# Substitutions in a minibinder against a bacterial nucleotidyltransferase

This site on a bacterial nucleotidyltransferase mixes tyrosines and small nonpolar side chains with acidic and basic groups. A binder has to cover the greasy parts while leaving the charges either in water or beside a suitable partner. The structures and binding effects described here all come from computer prediction, not from experiments.

Target sequence: MQGDSIRVTLLVTAVFQRLGIPYAVGGSLSSSVHGVMRSTLDVDILADMRMEHIQPFVAALSAEFYADDEMITGAIMHRTSFNLIHYATAFKVDVFIPKLRDFDRMQLGRSARSIIIADPEQSVYVTSPEDIILSKLEWYRMGDEVSDRQWRDILGVLRMKSGLLDLTYLHRWAKELGVEDLLERLLKDI

Starting minibinder, 64 residues: KDEQARRAFPLFASLSDRARRFGDTPEMAEVQKILYAYLQKHPERLSPEDRALFERLAREYEAR

Co-folded model of the target and the binder:
Amino acid sequence: MQGDSIRVTLLVTAVFQRLGIPYAVGGSLSSSVHGVMRSTLDVDILADMRMEHIQPFVAALSAEFYADDEMITGAIMHRTSFNLIHYATAFKVDVFIPKLRDFDRMQLGRSARSIIIADPEQSVYVTSPEDIILSKLEWYRMGDEVSDRQWRDILGVLRMKSGLLDLTYLHRWAKELGVEDLLERLLKDI
Amino acid sequence: KDEQARRAFPLFASLSDRARRFGDTPEMAEVQKILYAYLQKHPERLSPEDRALFERLAREYEAR
Repeated sequence: MQGDSIRVTLLVTAVFQRLGIPYAVGGSLSSSVHGVMRSTLDVDILADMRMEHIQPFVAALSAEFYADDEMITGAIMHRTSFNLIHYATAFKVDVFIPKLRDFDRMQLGRSARSIIIADPEQSVYVTSPEDIILSKLEWYRMGDEVSDRQWRDILGVLRMKSGLLDLTYLHRWAKELGVEDLLERLLKDI
Repeated sequence: KDEQARRAFPLFASLSDRARRFGDTPEMAEVQKILYAYLQKHPERLSPEDRALFERLAREYEAR
């Protein structure tokens, strides 16, 4: 069970890589890569998926995943998200299409390969710790700022990466995203 | 596709049985919701036997 999210993630990211789709793994899995220990049933992936990718993507995954091409088409057209469900494990993968804003482009461009399995070595692109913090703050605000778990997850990334974070970048993009007040609260709590 | 329904329905049924025995989790409920919407939209992709079972399980799901 604990290794299922990693294995399921690698099945999906292998297809993104094969099709030349830029991507970055986020959510609870990226927080774990950056040192916040979490167990999760979901994985989130930001992927610059386009209309020409739909057919080969679905064909590559359909034997093992629920993958609805109508949902994927809608997600690409509206720059929203779609779900994949791994039949054997019921693990859900949420794929987000980048919005037409500079932050989403920055997030993909700032992603870096991280080793997720050592032998044989396998890696995926993950979101930067700064962009994890920023994305989670935006989600926290959109969820009416009530989830203690979300807040603690963000604090965890800040604490594990203290001294390594680009604070100028964090403040700039927190302002652009309208969450600078939340960032300042977090920084007082470390 | 018909293959997608053939794979989606057993998973929905399995999650329904697990929910009945052990209760829901938010994660299970989200997966059930996605599969329910798909199967409800495409009942013609199920065998008559699976469709009848889906209708029963869907009523249980809707009642929760």

The starting binder approaches with two helices. From helix 1, Gln4, Arg7 and Leu11 meet target loop residues Ala63, Tyr66, Ala67 and Tyr87. From helix 2, Val31, Ile34, Leu35 and Tyr38 together cover the target's Tyr66, Asn83 and Ile85, while Glu30 and Lys41 reach its Lys92 and Glu70, respectively.

All substitutions are in the binder. Each design is made from and compared with the template, meaning the best sequence so far.

## Glu27Phe, Val31Ile, Tyr38Leu and Lys41Pro

Together these substitutions are predicted to diminish binding sharply, and the template stays. No reliable complex emerges. In the template, Val31 touches target Ile85, Tyr38 lies against target Tyr66, Lys41 pairs with target Glu70, and Glu27 has no steady partner. Proline removes a charge and may distort helix 2, but its effect cannot be separated from the others.

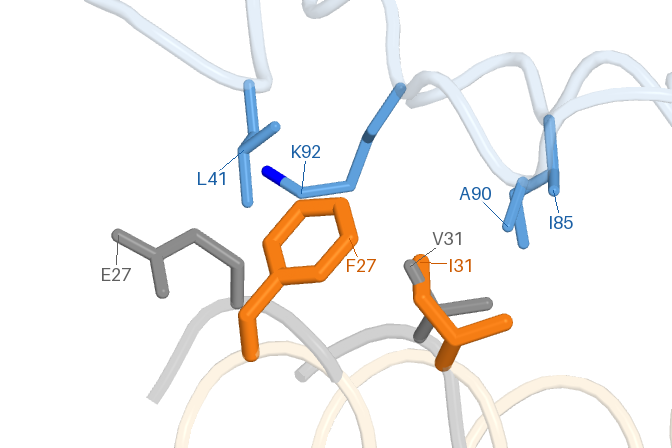
Val31Ile and Glu27Phe near target Leu41, Ile85, Ala90 and Lys92, with old side chains gray, new ones orange and target residues blue. The close-ups each come from a single predicted structure, whose polar contacts are dashed; the text goes by what most predictions agree on, which may be fewer bonds.

## Arg7Lys

Arg7Lys is predicted to be tolerated, with no clear gain, so Arg7 stays. Lysine keeps both the hydrogen bond to the backbone of target Ala63 and the contact with target Tyr87. A long side chain ending in a positively charged donor seems sufficient for both jobs.

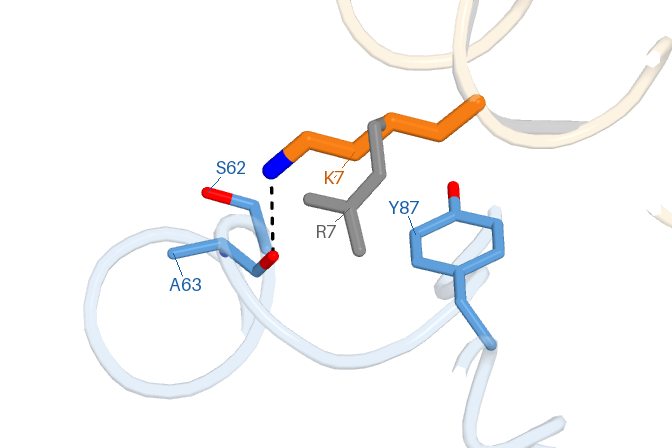
Arg7Lys with target Ser62, Ala63 and Tyr87.

## Gln4Met, Arg7Ile, Leu11Tyr and Tyr38Val

Predicted affinity falls steeply with this combination, which is discarded. Its placement on the target is uncertain. The original residues all touch target Tyr66 or Tyr87, and neither methionine nor isoleucine can replace the side-chain hydrogen bonds that Gln4 and Arg7 make to the target backbone. Which change matters most is unresolved.

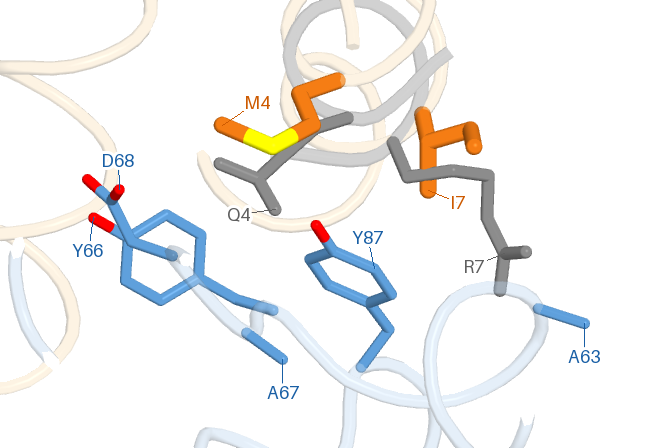
Gln4Met and Arg7Ile with target Ala63, Tyr66, Ala67, Asp68 and Tyr87.

## Gln4Met, Glu27Asp, Leu35His and Tyr38Trp

This set is expected to hurt binding badly, leaving the template unchanged. The model cannot settle on a complex. Gln4, Leu35 and Tyr38 surround target Tyr66 in the template, while Glu27 lacks a steady contact. Polar histidine and bulky tryptophan could disturb that enclosure, though no single substitution can be blamed.

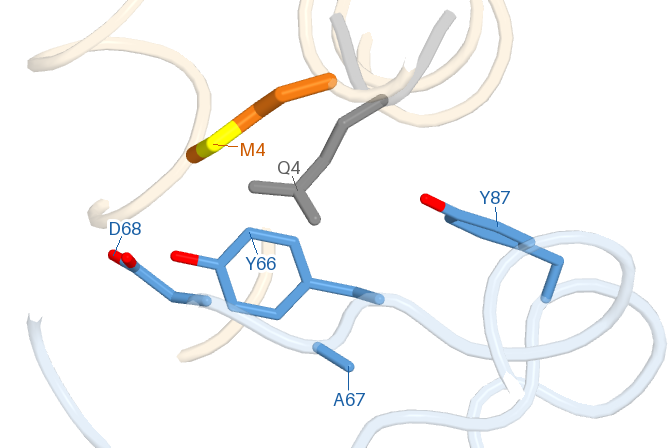
Gln4Met with target Tyr66, Ala67, Asp68 and Tyr87.

## Lys1Asn

Lys1Asn leaves predicted affinity about level and is not adopted. Neither residue at this end of the chain engages the target steadily. Binder Val31 picks up a contact with target Lys92, without evident benefit.

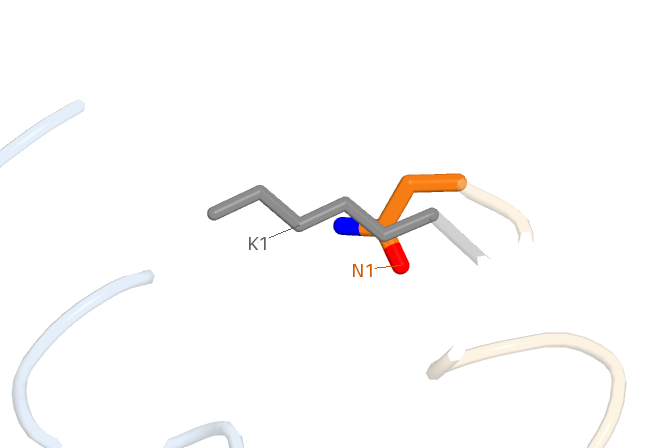
Lys1Asn, with no target residue close enough to draw.

## Gln4Met

Alone, Gln4Met is predicted to strengthen binding, and this design becomes the template. Glutamine touches target Tyr66 and hydrogen-bonds to the backbone of target Ala67. Methionine gives up that bond, keeps Tyr66 and reaches target Asp68. Nonpolar coverage of this loop appears to be worth more than the hydrogen bond. The earlier combinations containing Gln4Met therefore probably suffer from their other changes.

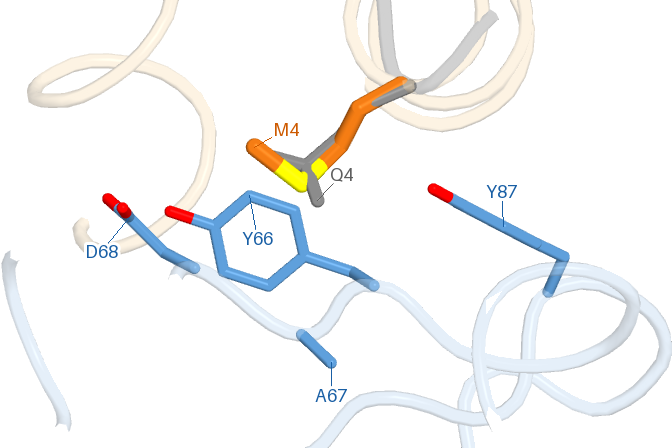
Gln4Met beside target Tyr66, Ala67, Asp68 and Tyr87.

## Ile34Leu

Ile34Leu is predicted to weaken binding, so isoleucine is retained. Leucine still meets Asn83 and Ile85 on the target's strands but loses target Tyr66, and a new contact between binder Leu11 and target Ala90 does not compensate. As the two side chains are isomers, the likely issue is shape: branching close to the backbone may let isoleucine span both strand and loop.

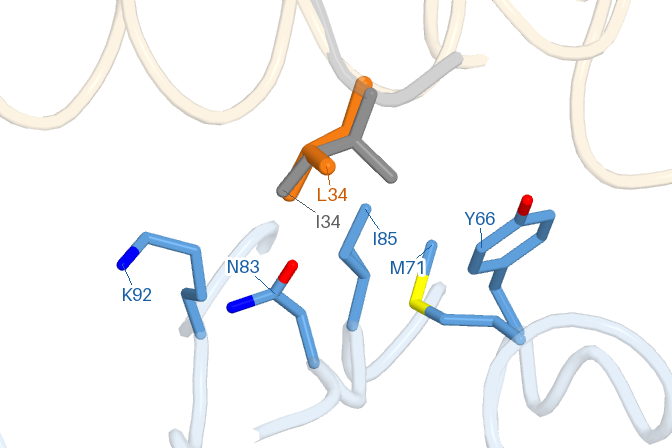
Ile34Leu with target Tyr66, Met71, Asn83, Ile85 and Lys92.

## Pro10Gln

Predicted affinity rises with Pro10Gln, which joins Met4 in the template. Neither proline nor glutamine contacts the target steadily, although binder Tyr38 now reaches target Asp68. The effect is plausibly indirect. Proline lacks the backbone hydrogen that helps hold a helix together, so glutamine may give helix 1 a more regular shape.

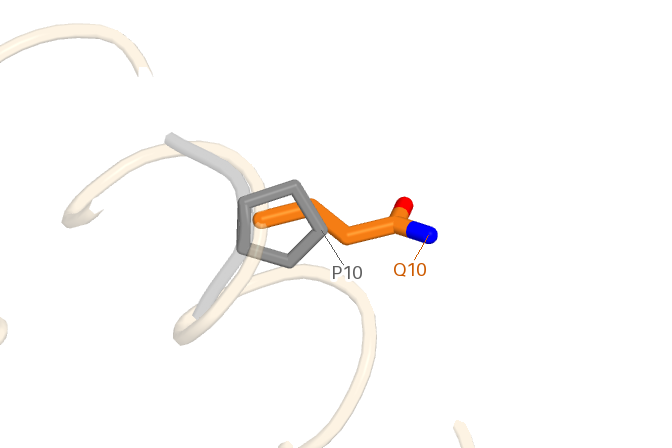
Pro10Gln, with no target residue near enough to show.

## Met4Gln, Arg7Phe, Leu15Trp and Ile34Val

The combination is predicted to be severely damaging and is dropped. No dependable binding arrangement is found. It reverses the favorable change at position 4, removes Arg7's donor to target Ala63, and enlarges Leu15, which grazes target Ala90. It also shortens Ile34, which in this template spans target Tyr66, Asn83, Ile85 and Lys92. Any of these could contribute.

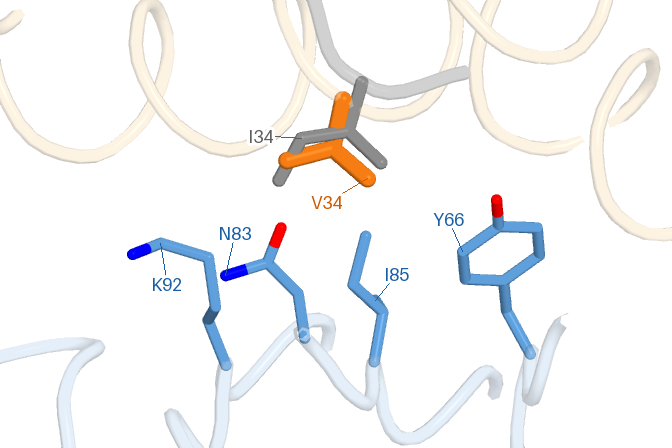
Ile34Val with target Tyr66, Asn83, Ile85 and Lys92.

## Leu11Asn

Leu11Asn is predicted to diminish binding drastically, and the template keeps leucine. Leu11 rests against target Tyr87, whereas the asparagine variant has no convincing position on the target at all. A shorter, polar amide is probably a poor cover for that aromatic ring, and it may also destabilize helix 1.

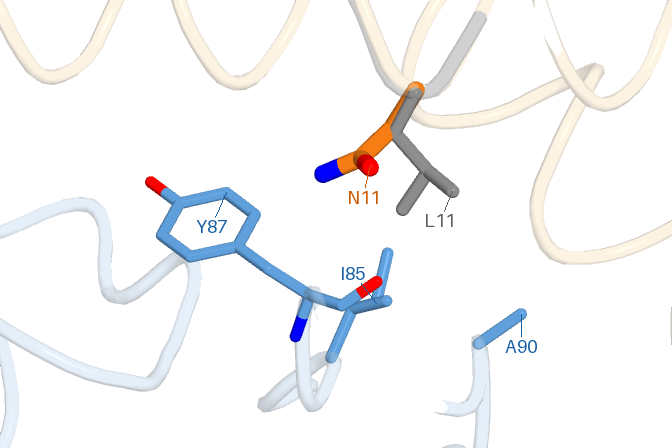
Leu11Asn laid onto the earlier design's pose, with target Ile85, Tyr87 and Ala90.

## Arg7Lys with Met4 and Gln10 in place

In this background Arg7Lys again makes little difference to predicted binding, and arginine remains. The hydrogen bond to the target's Ala63 backbone and the contact with its Tyr87 both survive, supporting the idea that either basic residue fits.

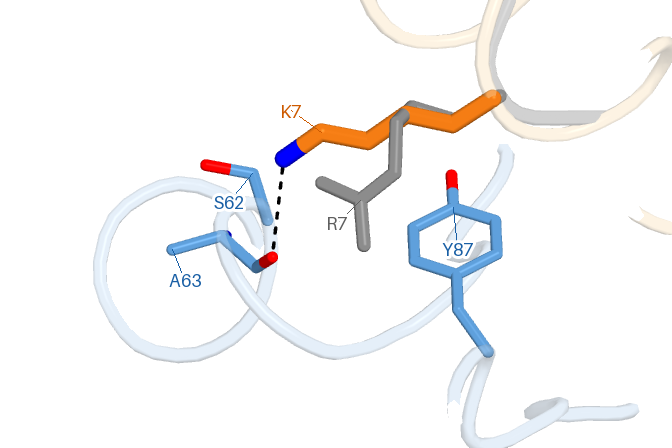
Arg7Lys beside target Ser62, Ala63 and Tyr87.

## Arg7Tyr, Leu11Ser, Ile34Gln and Leu35Phe

These substitutions are expected to hurt greatly and are not carried forward. The modelled complex is too uncertain to read. In the template, Arg7 and Leu11 meet target Tyr87, while Ile34 and Leu35 share target Tyr66 and Ile85. Making positions 11 and 34 polar would plausibly erode both patches, but the individual effects are unknown.

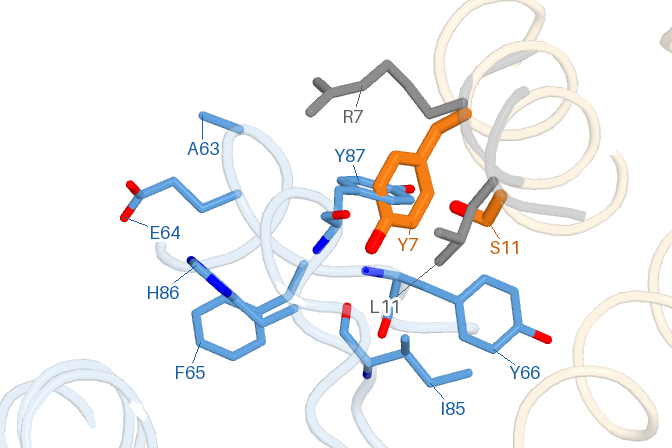
Arg7Tyr and Leu11Ser laid onto the earlier design's pose, with target residues including Ala63, Tyr66, Ile85 and Tyr87.

## Lys1Gln, Asp2Ser, Met4Leu and Met28Gln

This group is predicted to boost binding, and the whole set enters the template. Leu4 touches target Tyr66, Ala67 and Asp68, as Met4 does in the preceding template. Positions 1, 2 and 28 have no steady target contacts before or after, and the salt bridge from binder Lys41 to target Glu70 disappears. The contacts do not explain the gain, and no one substitution can be credited.

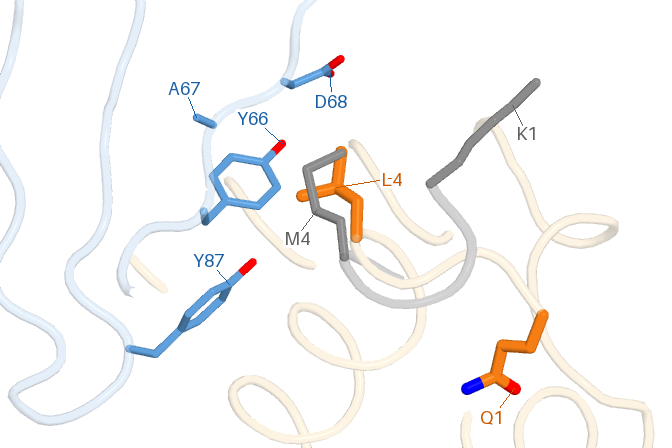
Met4Leu and Lys1Gln with target Tyr66, Ala67, Asp68 and Tyr87.

## Leu15Tyr

With Leu15Tyr, predicted affinity falls, so Leu15 stays. Leucine only brushes target Ala90, and tyrosine presses against it more fully. The added contact does not account for the loss, though a large ring with a hydroxyl may sit awkwardly at this edge of the interface.

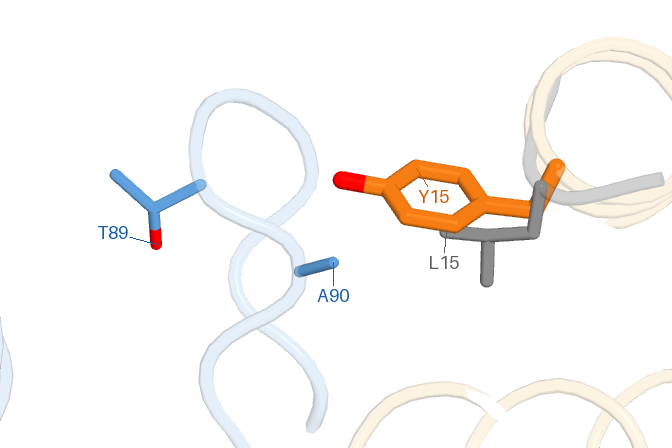
Leu15Tyr with target Thr89 and Ala90.

## Ala8Val

Ala8Val is predicted to be damaging and is set aside. Both residues touch target Tyr66, but with valine, binder Leu4 loses target Ala67 and Asp68, and binder Leu35 loses Tyr66. The extra methyl groups seem to act as a wedge, holding neighboring side chains away from the loop.

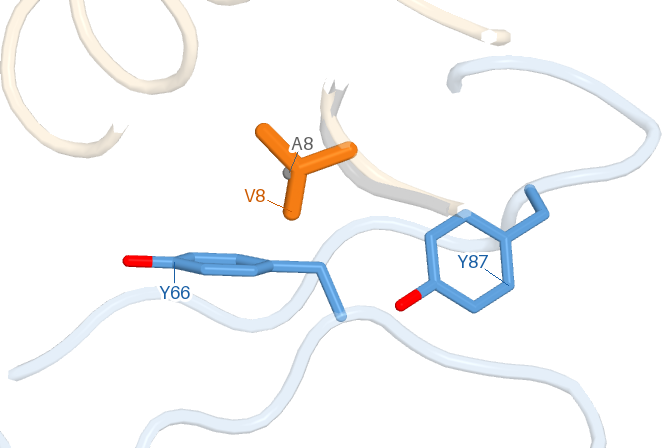
Ala8Val with target Tyr66 and Tyr87.

## Glu30Ser

Glu30Ser has essentially no effect on predicted binding, and the template keeps glutamate. Glu30 lies along target Lys92 and forms a salt bridge with it, whereas serine scarcely reaches it. The ion pair appears to add little, perhaps because water can satisfy the lysine about as well.

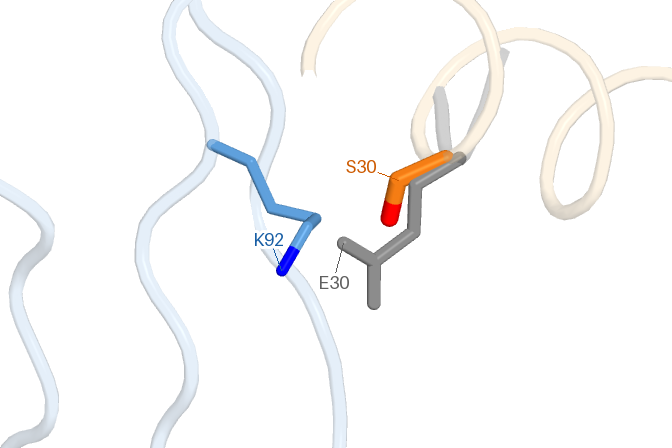
Glu30Ser with target Lys92.

## Leu35Phe

Leu35Phe is predicted to weaken binding and is not kept. Phenylalanine retains leucine's contacts with target Tyr66 and Ile85. Elsewhere, binder Leu11 gains target Ala90 while binder Leu4 loses target Ala67, suggesting that the larger ring shifts helix 1 into a less favorable fit.

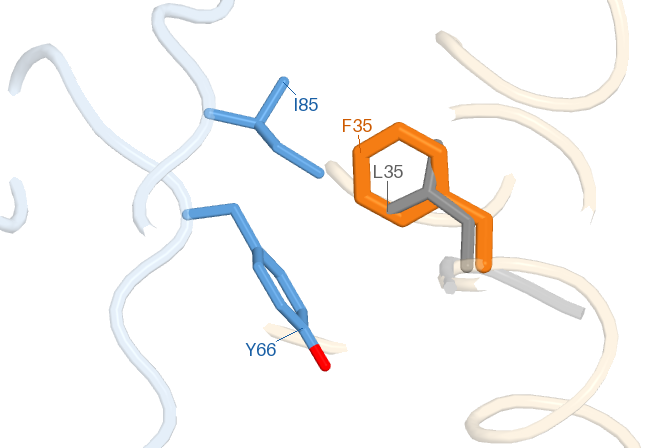
Leu35Phe with target Tyr66 and Ile85.

## The best design and what the site favors

The best design carries Lys1Gln, Asp2Ser, Gln4Leu, Pro10Gln and Met28Gln. It is predicted to bind far more strongly than the starting sequence, and its interface is modelled with confidence.

Final sequence: QSELARRAFQLFASLSDRARRFGDTPEQAEVQKILYAYLQKHPERLSPEDRALFERLAREYEAR

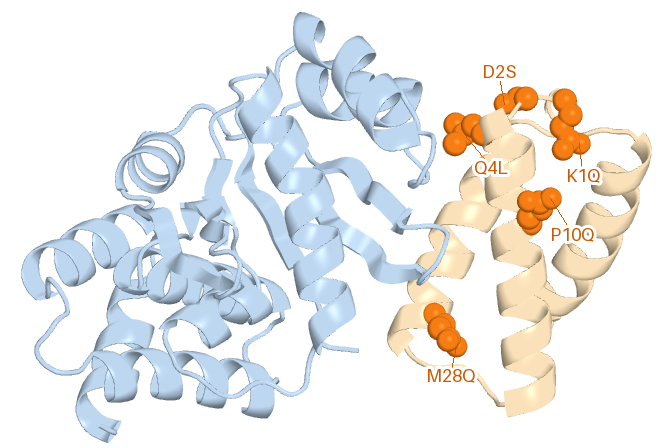
The final complex, with the target pale blue, the binder pale orange and side chains that differ from the start as orange spheres.

The predictions favor a close, mostly nonpolar fit around target Tyr66, Ile85 and Tyr87. Around Tyr66, that means methionine or leucine at binder position 4, a small alanine at 8, isoleucine at 34 and leucine at 35. Binder Tyr38 and Val31 complete the cover of Tyr66 and Ile85, although neither is varied alone. Target Tyr87 favors leucine at binder position 11, with arginine or lysine at 7 also donating a hydrogen bond to the target's Ala63 backbone.

Salt bridges look secondary. Binder Glu30 can give up its pairing with target Lys92 at little predicted cost, and target Glu70 ends up paired with binder Arg45 in place of Lys41.

The modelled results argue against proline at binder position 10, a small polar residue at 11, altered branching at 34, extra bulk at 8, 15 or 35, and replacing several contact residues at once.